# Designing a nanobody against the repressor AseR

AseR is a helix-turn-helix transcriptional repressor from Gammaproteobacteria. The binder is a 122-residue nanobody, and numbering runs sequentially along each chain.

Target sequence: MDARSTVPEYEIDEPSAGFSPIVLFRALSDELRLITLLLIRRERELCVCELTEAFEVSQPKVSRHLAILRDTGLVATERRGQWVYYSINPDLPAWVLRVLDETAAHNEALIQSPLAKLGALAERSAPRCS

Starting nanobody: QVQLVESGGGLVQAGGSLRLSCAASGRDVIIAVMGWFRQAPGKERDIVAAINLIINKTYYADSVKGRFTISRDNAKNTVYLQMNSLKPEDTAVYYCNARAVRAADFEYVESWGQGTQVTVSS

Computed backbone of the complex, before any changes:
């Protein structure tokens, strides 16, 4: 196991009061990161295998973008067995969530193809990320 | 593009304390996470503690919870590890780690310090 990948969970020492708009908008300025955040927001949680299937890009590329989202504080991680699940950081201020929700509400076509691929995964008899 | 300089290691008796420092410098980067790893002879490098500088959130390995405290200097890109109630099994080389993104293109950057020896005698 790569030691760099073993910082998955953080303890909160103080209430989150805000989030840098510059960090947010730079994170969102990449199409894959934006779609990833919107999918995770809609699905509540997703793992790397589901995201890899939803996109037509390599797993190392997906994992790199997930690391950026995690380290900038936009997503939180939870390990379940051998898999890591990603969710929107529950401590994000409401205005950040509104940016995501307004973007999704007015750009539904953006996630249409990856959502269809996630739906096809759910129809299989095997566990999604087991 | 991120340079890390550790200091504060040394020899200490069991039950004693040490404070490690890691100063980060770099141009055109946003440093997101800083932390400490340690490597004992013949073992893998393991996470000790980390702080996410963007959301001000900390992580500790179970073996050090309650004994070690990671903190930052808000005026500097400097992170500290206060190590209390030290045990012989804490003996290791301690490495500072930083994970950052380049400001211009948000490309991921990871850097390591040279390491500082901590030795805890019984």
């Amino acid at each position: 196991m790569d030691a760099r990948s073993t910082v998955p969970e953080y303890e909160i020492d103080e209430p989150s009061a805000g989030f840098s708009p510059i960090v947010l908008f730079r994170a969102l300025s990449d199409e894959l990161r934006l779609i990833t955040l919107l999918l995770i927001r809609r699905e509540r949680e997703l793992c790397v295998c589901e995201l890899t299937e939803a996109f037509e890009v390599s797993q190392p590329k997906v994992s790199r973008h997930l690391a950026i989202l995690r380290d900038t504080g936009l997503v939180a991680t939870e390990r379940r067995g051998q898999w890591v699940y990603y969710s929107i950081n529950p401590d994000l201020p409401a205005w950040v969530l509104r940016v995501l929700d307004e973007t999704a509400a007015h750009n539904e076509a953006l996630i249409q193809s990856p959502l269809a691929k996630l739906g096809a995964l759910a129809e299989r008899s095997a566990p999604r990320c087991s | 593009q991120v340079q890390l300089v550790e200091s504060g290691g040394g020899l200490v008796q069991a039950g004693g304390s040490l404070r490690l420092s890691c100063a980060a410098s770099g141009r055109d980067v946003i440093i997101a996470v800083m932390g400490w790893f340690r490597q004992a002879p013949g073992k893998e490098r393991d996470i000790v503690a980390a702080i996410n500088l963007i959301i001000n959130k900390t992580y500790y390995a179970d073996s050090v919870k309650g004994r070690f405290t990671i903190s930052r200097d808000n005026a500097k890109n400097t992170v500290y590890l206060q190590m209390n109630s030290l045990k012989p099994e804490d003996t290791a080389v301690y490495y500072c780690n930083a994970r950052a993104v380049r400001a211009a293109d948000f490309e991921y950057v990871e850097s390591w310090g040279q390491g500082t020896q901590v030795t805890v005698s019984s």

The site spans two helical stretches of the target, one with V23, R26 and A27 and the other with A67, I68, R70, D71 and T72, bordered by loop residues such as F19, G73 and D91. Every structure and binding outcome here is computed, not measured. Each design is compared with the parent sequence, meaning the best one so far.

## CDR2 and CDR3 at the target surface

Problem: I'm curious whether N56G/A103L leaves the target bound more firmly than the parent sequence does.

Solution: No, far less firmly in the prediction, so the parent stays. In the parent, N56 in CDR2 hydrogen-bonds to target E14, and A103 in CDR3 makes a backbone hydrogen bond to target R26. The variant has no reliable pose. Glycine removes a polar side chain and may loosen the loop, but the two replacements cannot be judged separately.

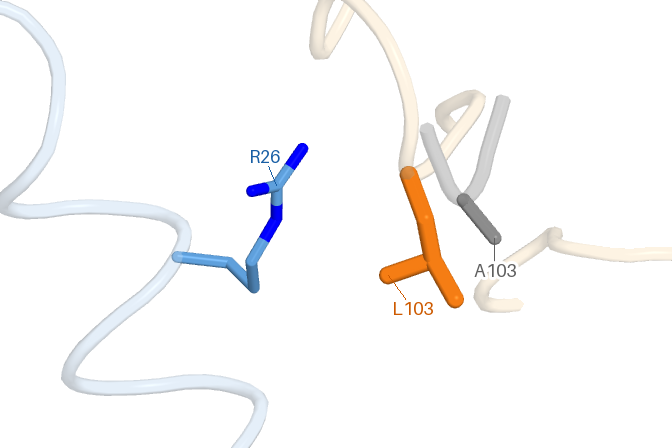
A103L near target R26, with the old side chain in gray, the new one in orange and target residues in blue. Each close-up shows one of several predicted models, with close polar atoms joined by dashes; the description keeps to bonds found in a majority of the models.

Problem: May I ask whether the A103E variant binds less or more avidly than the parent sequence?

Solution: About equally avidly, as modelled, and it is not kept. The backbone bond to target R26 survives, while the nanobody shifts and its I30 meets target V23. Glutamate might seem a natural partner for arginine, but no salt bridge appears.

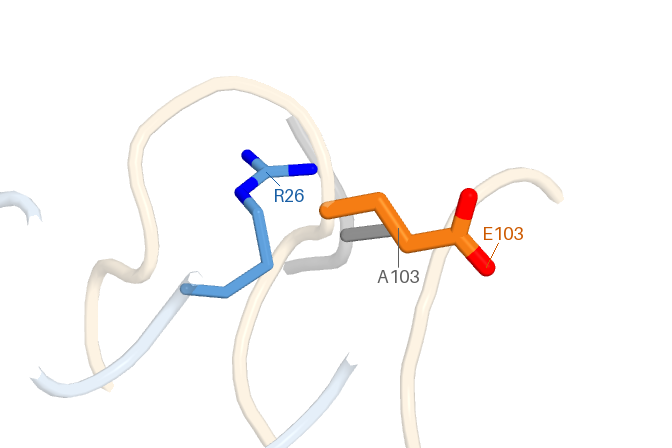
A103E beside target R26.

Problem: Does N52K/I54L strengthen or weaken the complex?

Solution: It is predicted to weaken it, and the parent stays. In the parent's CDR2, N52 hydrogen-bonds to the backbone of target D71, and I54 rests against target F19, V23 and T72. The variant cannot be placed with confidence. Lysine may be too long for that backbone bond, or leucine the wrong shape for the nonpolar patch.

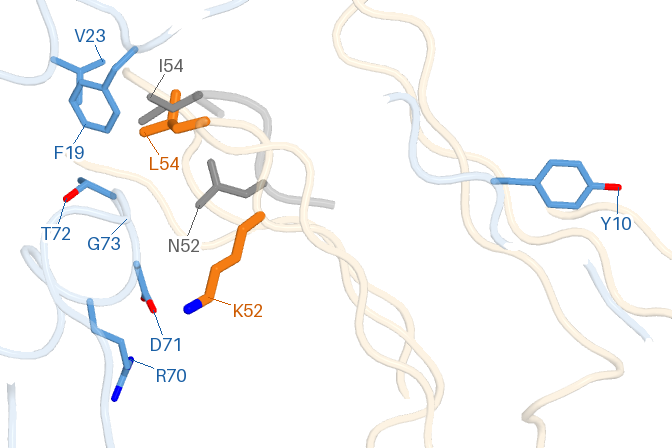
N52K/I54L, with target residues including F19, V23, D71 and T72.

Problem: How's binding affected by T58D/R99Y?

Solution: Very negatively, by prediction, so both replacements are dropped. The parent's T58 only grazes target E11 and D13, while R99 in CDR3 forms a salt bridge with target D71, despite the like charge of target R70 nearby. No dependable pose emerges. Tyrosine cannot make that bridge, and aspartate puts negative charge near acidic residues, so either could be responsible.

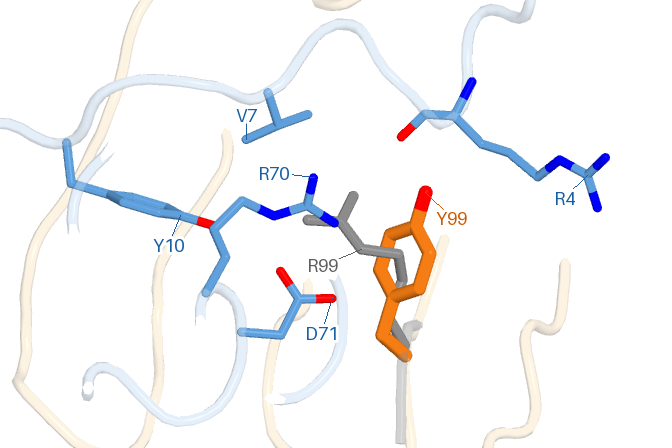
R99Y laid onto the earlier design's pose, near target R70 and D71.

Problem: Would you be able to tell me whether I31L/A103R damages the interface?

Solution: No, it is predicted to benefit binding, and this design becomes the parent sequence. Position 31 in CDR1 has no lasting target contact with either side chain, and R103 keeps the backbone bond to target R26. The contacts do not explain the gain or assign it to either replacement.

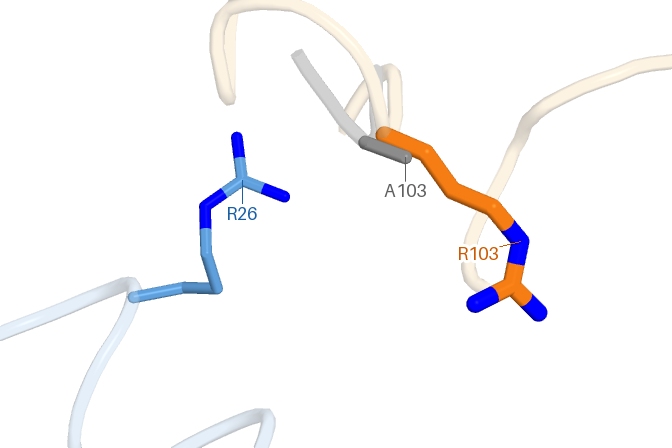
A103R beside target R26.

## Around the target helix from A67 to T72

Problem: I'd appreciate your insight on whether A32L/Y108F holds the target more firmly than the parent does.

Solution: Yes, more firmly in the model, and both replacements carry forward. In CDR1, A32 touches target D71, and the longer leucine also reaches T72. In CDR3, F108 keeps tyrosine's packing on target A67 and I68 but loses its contact with D71, hydrogen bond included. The binder also gives up A104's backbone bond to target R26 and F106's contact with target T72. Leucine's added packing may outweigh these losses, though neither replacement is tested alone.

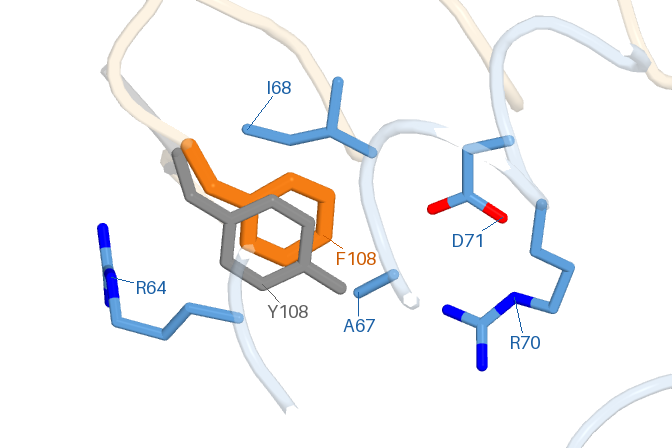
Y108F, with target residues including A67, I68 and D71.

Problem: Could you tell me whether the I54L/T58S variant binds less or more avidly than the parent?

Solution: Much less avidly, as computed, so the parent stays. L54 meets the same target residues as isoleucine (F19, V23 and T72), and neither side chain at 58 has a steady contact. Yet the nanobody moves: its I30 settles on target I22 and V23, and L32 trades T72 for V23. R103 loses its bond to target R26, and F106 leaves target A27. Both replacements remove branching at the beta carbon, which may alter CDR2's shape.

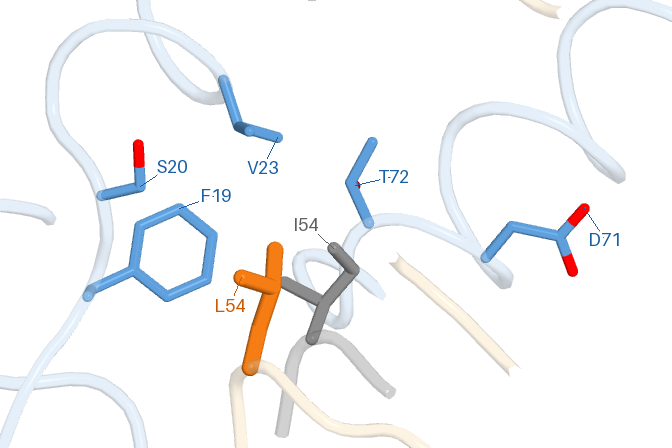
I54L, with target residues including F19, V23 and T72.

Problem: Does R102S strengthen or weaken the complex with the target?

Solution: It weakens the modelled complex and is set aside. R102 in CDR3 only brushes target R26, and serine makes no stable contact. The pose again slides, bringing the binder's I30 and L32 onto target V23, while L32 leaves target T72, I54 leaves V23 and I55 leaves F19. Arginine may therefore support the loop or the binding orientation despite touching so little.

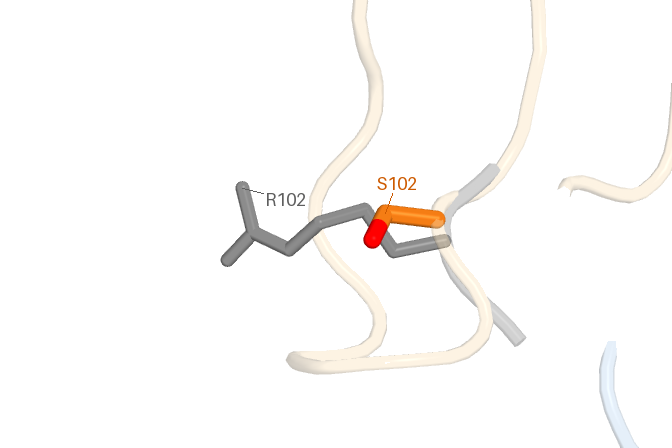
R102S, with the old binder laid onto the new pose and no target residue close enough to draw.

Problem: How's binding affected by L32M/Y59G?

Solution: Negatively, the prediction says, and the parent stays. M32 keeps leucine's contacts with target D71 and T72 and adds V23. Y59 in CDR2 has no steady contact, while glycine there skims target P8 and Y10. In the shifted pose, the binder's I30 and F106 reach target I22, F106 takes over from R103 in bonding to target R26, and I54 loses target V23 and T72. Either flexible replacement could be unsettling the fit.

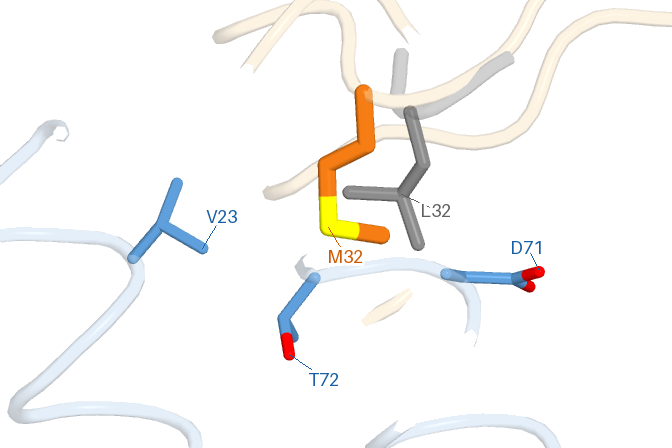
L32M beside target V23, D71 and T72.

Problem: Can you tell me whether N52R/Y59F damages the interface?

Solution: Yes, predicted binding suffers badly, and neither replacement is kept. The variant has no trustworthy pose. The parent's Y59 makes no regular contact and only loses a hydroxyl, whereas N52 bonds to the backbone of target D71. Both designs with a long basic residue at 52 lose a clear pose, which suggests a need for compact asparagine, although each carries a second replacement.

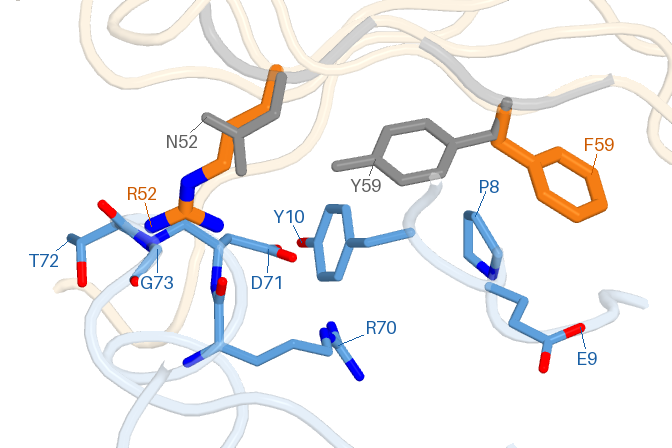
N52R/Y59F laid onto the earlier design's pose, with target residues including Y10, D71 and T72.

Problem: I'm curious whether F108L leaves the target bound more firmly than the parent does.

Solution: Yes, more firmly by prediction, making this the new parent sequence. Leucine covers target A67 and I68 as phenylalanine does. The pose adjusts, and the binder's F106 regains target T72 while leaving R33. A smaller nonpolar side chain may let CDR3 sit better against the helix.

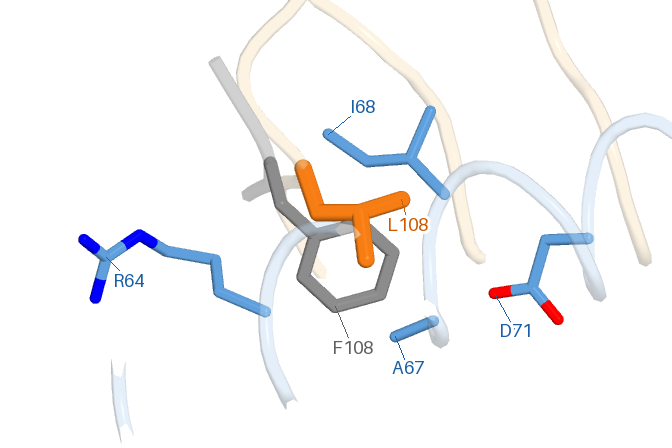
F108L, with target residues including A67 and I68.

Problem: May I ask whether the L32I variant binds less or more avidly than the parent?

Solution: Far less avidly in the model, so leucine stays. Isoleucine still touches target D71 and T72, but the binder's V33 and R99 both lose their packing on D71. Branching closer to the backbone may disturb how these neighbors gather around the aspartate.

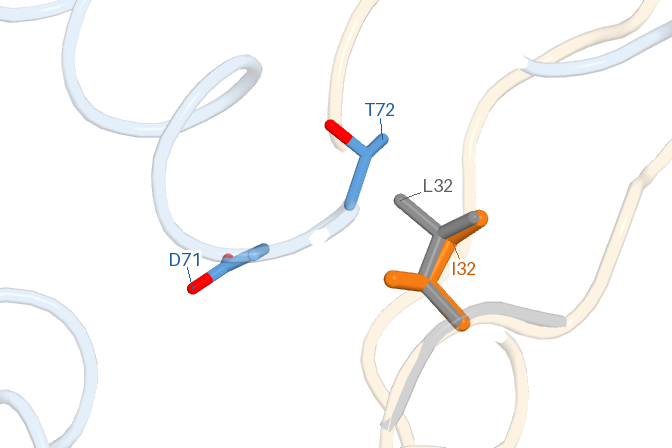
L32I beside target D71 and T72, with the old binder laid onto the new pose.

## The flanks near target F19, R26 and D91

Problem: Does I54V strengthen or weaken the complex?

Solution: It does neither appreciably, as predicted, and isoleucine is retained. Both residues lie against target F19 and T72, so the extra carbon seems dispensable. Valine shares isoleucine's beta branch, which leucine lacks, and that may be why it fares better than the paired designs containing I54L.

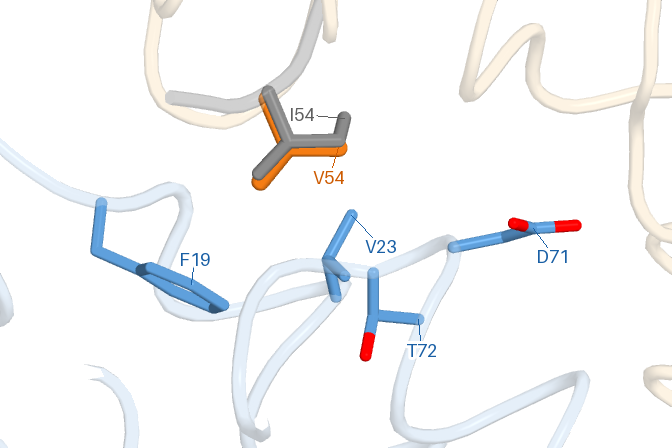
I54V, with target residues including F19 and T72.

Problem: How's binding affected by R103K?

Solution: It isn't, really, in the prediction, and the parent keeps arginine. Lysine preserves both the positive charge and the bond to target R26. That bond uses the backbone, which probably explains why alanine, glutamate, arginine and lysine can all make it.

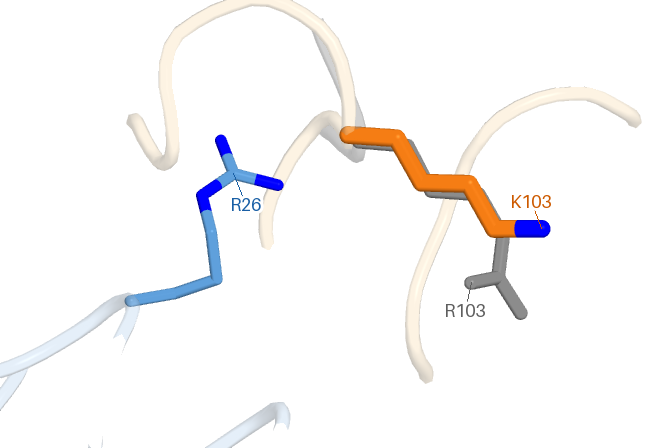
R103K beside target R26.

Problem: Would you be able to tell me whether K57L damages the interface?

Solution: No, binding is expected to hold at about the same level, and the parent stays. K57 in CDR2 forms a salt bridge with target D91. In a shifted pose, leucine instead leans on target I12 and D91, so nonpolar contact may make up for the lost charge pair.

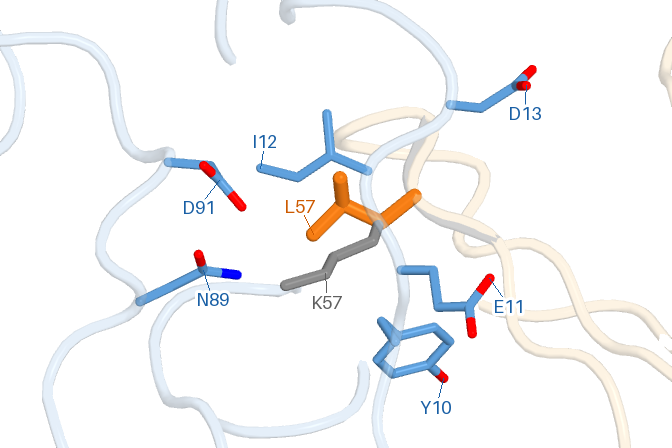
K57L, with the old binder laid onto the new pose and target residues including I12 and D91.

## The whole interface

The best design carries I31L/A32L/A103R/Y108L. It has a confidently modelled interface and is predicted to bind far better than the starting nanobody.

Final sequence: QVQLVESGGGLVQAGGSLRLSCAASGRDVILLVMGWFRQAPGKERDIVAAINLIINKTYYADSVKGRFTISRDNAKNTVYLQMNSLKPEDTAVYYCNARAVRRADFELVESWGQGTQVTVSS

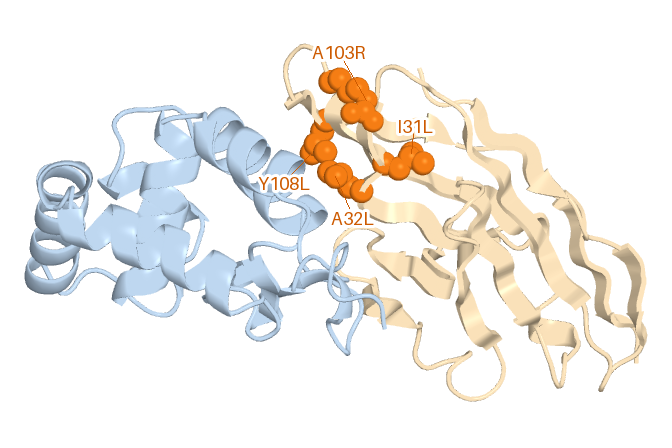
The final complex, with the target in pale blue, the binder in pale orange and the side chains that differ from the start as orange spheres.

The predictions favor a binder that surrounds target D71, with N52 bonding to its backbone, R99 pairing with its charge, and L32 and V33 packing against it. Around this center they favor nonpolar side chains: isoleucine or valine at 54 on target F19 and T72, I55 on F19 and G73, F106 across R26, A27, I68 and T72, and leucine over phenylalanine at 108 on A67 and I68. Position 103 supplies a backbone bond to target R26, with arginine and lysine doing equally well, and 57 accepts lysine or leucine.

The clearest replacements to avoid are L32I and R102S, each predicted to weaken binding alone. Long basic residues at 52, leucine at 54, glycine at 56 and tyrosine at 99 are also suspect, though they appear only alongside other changes.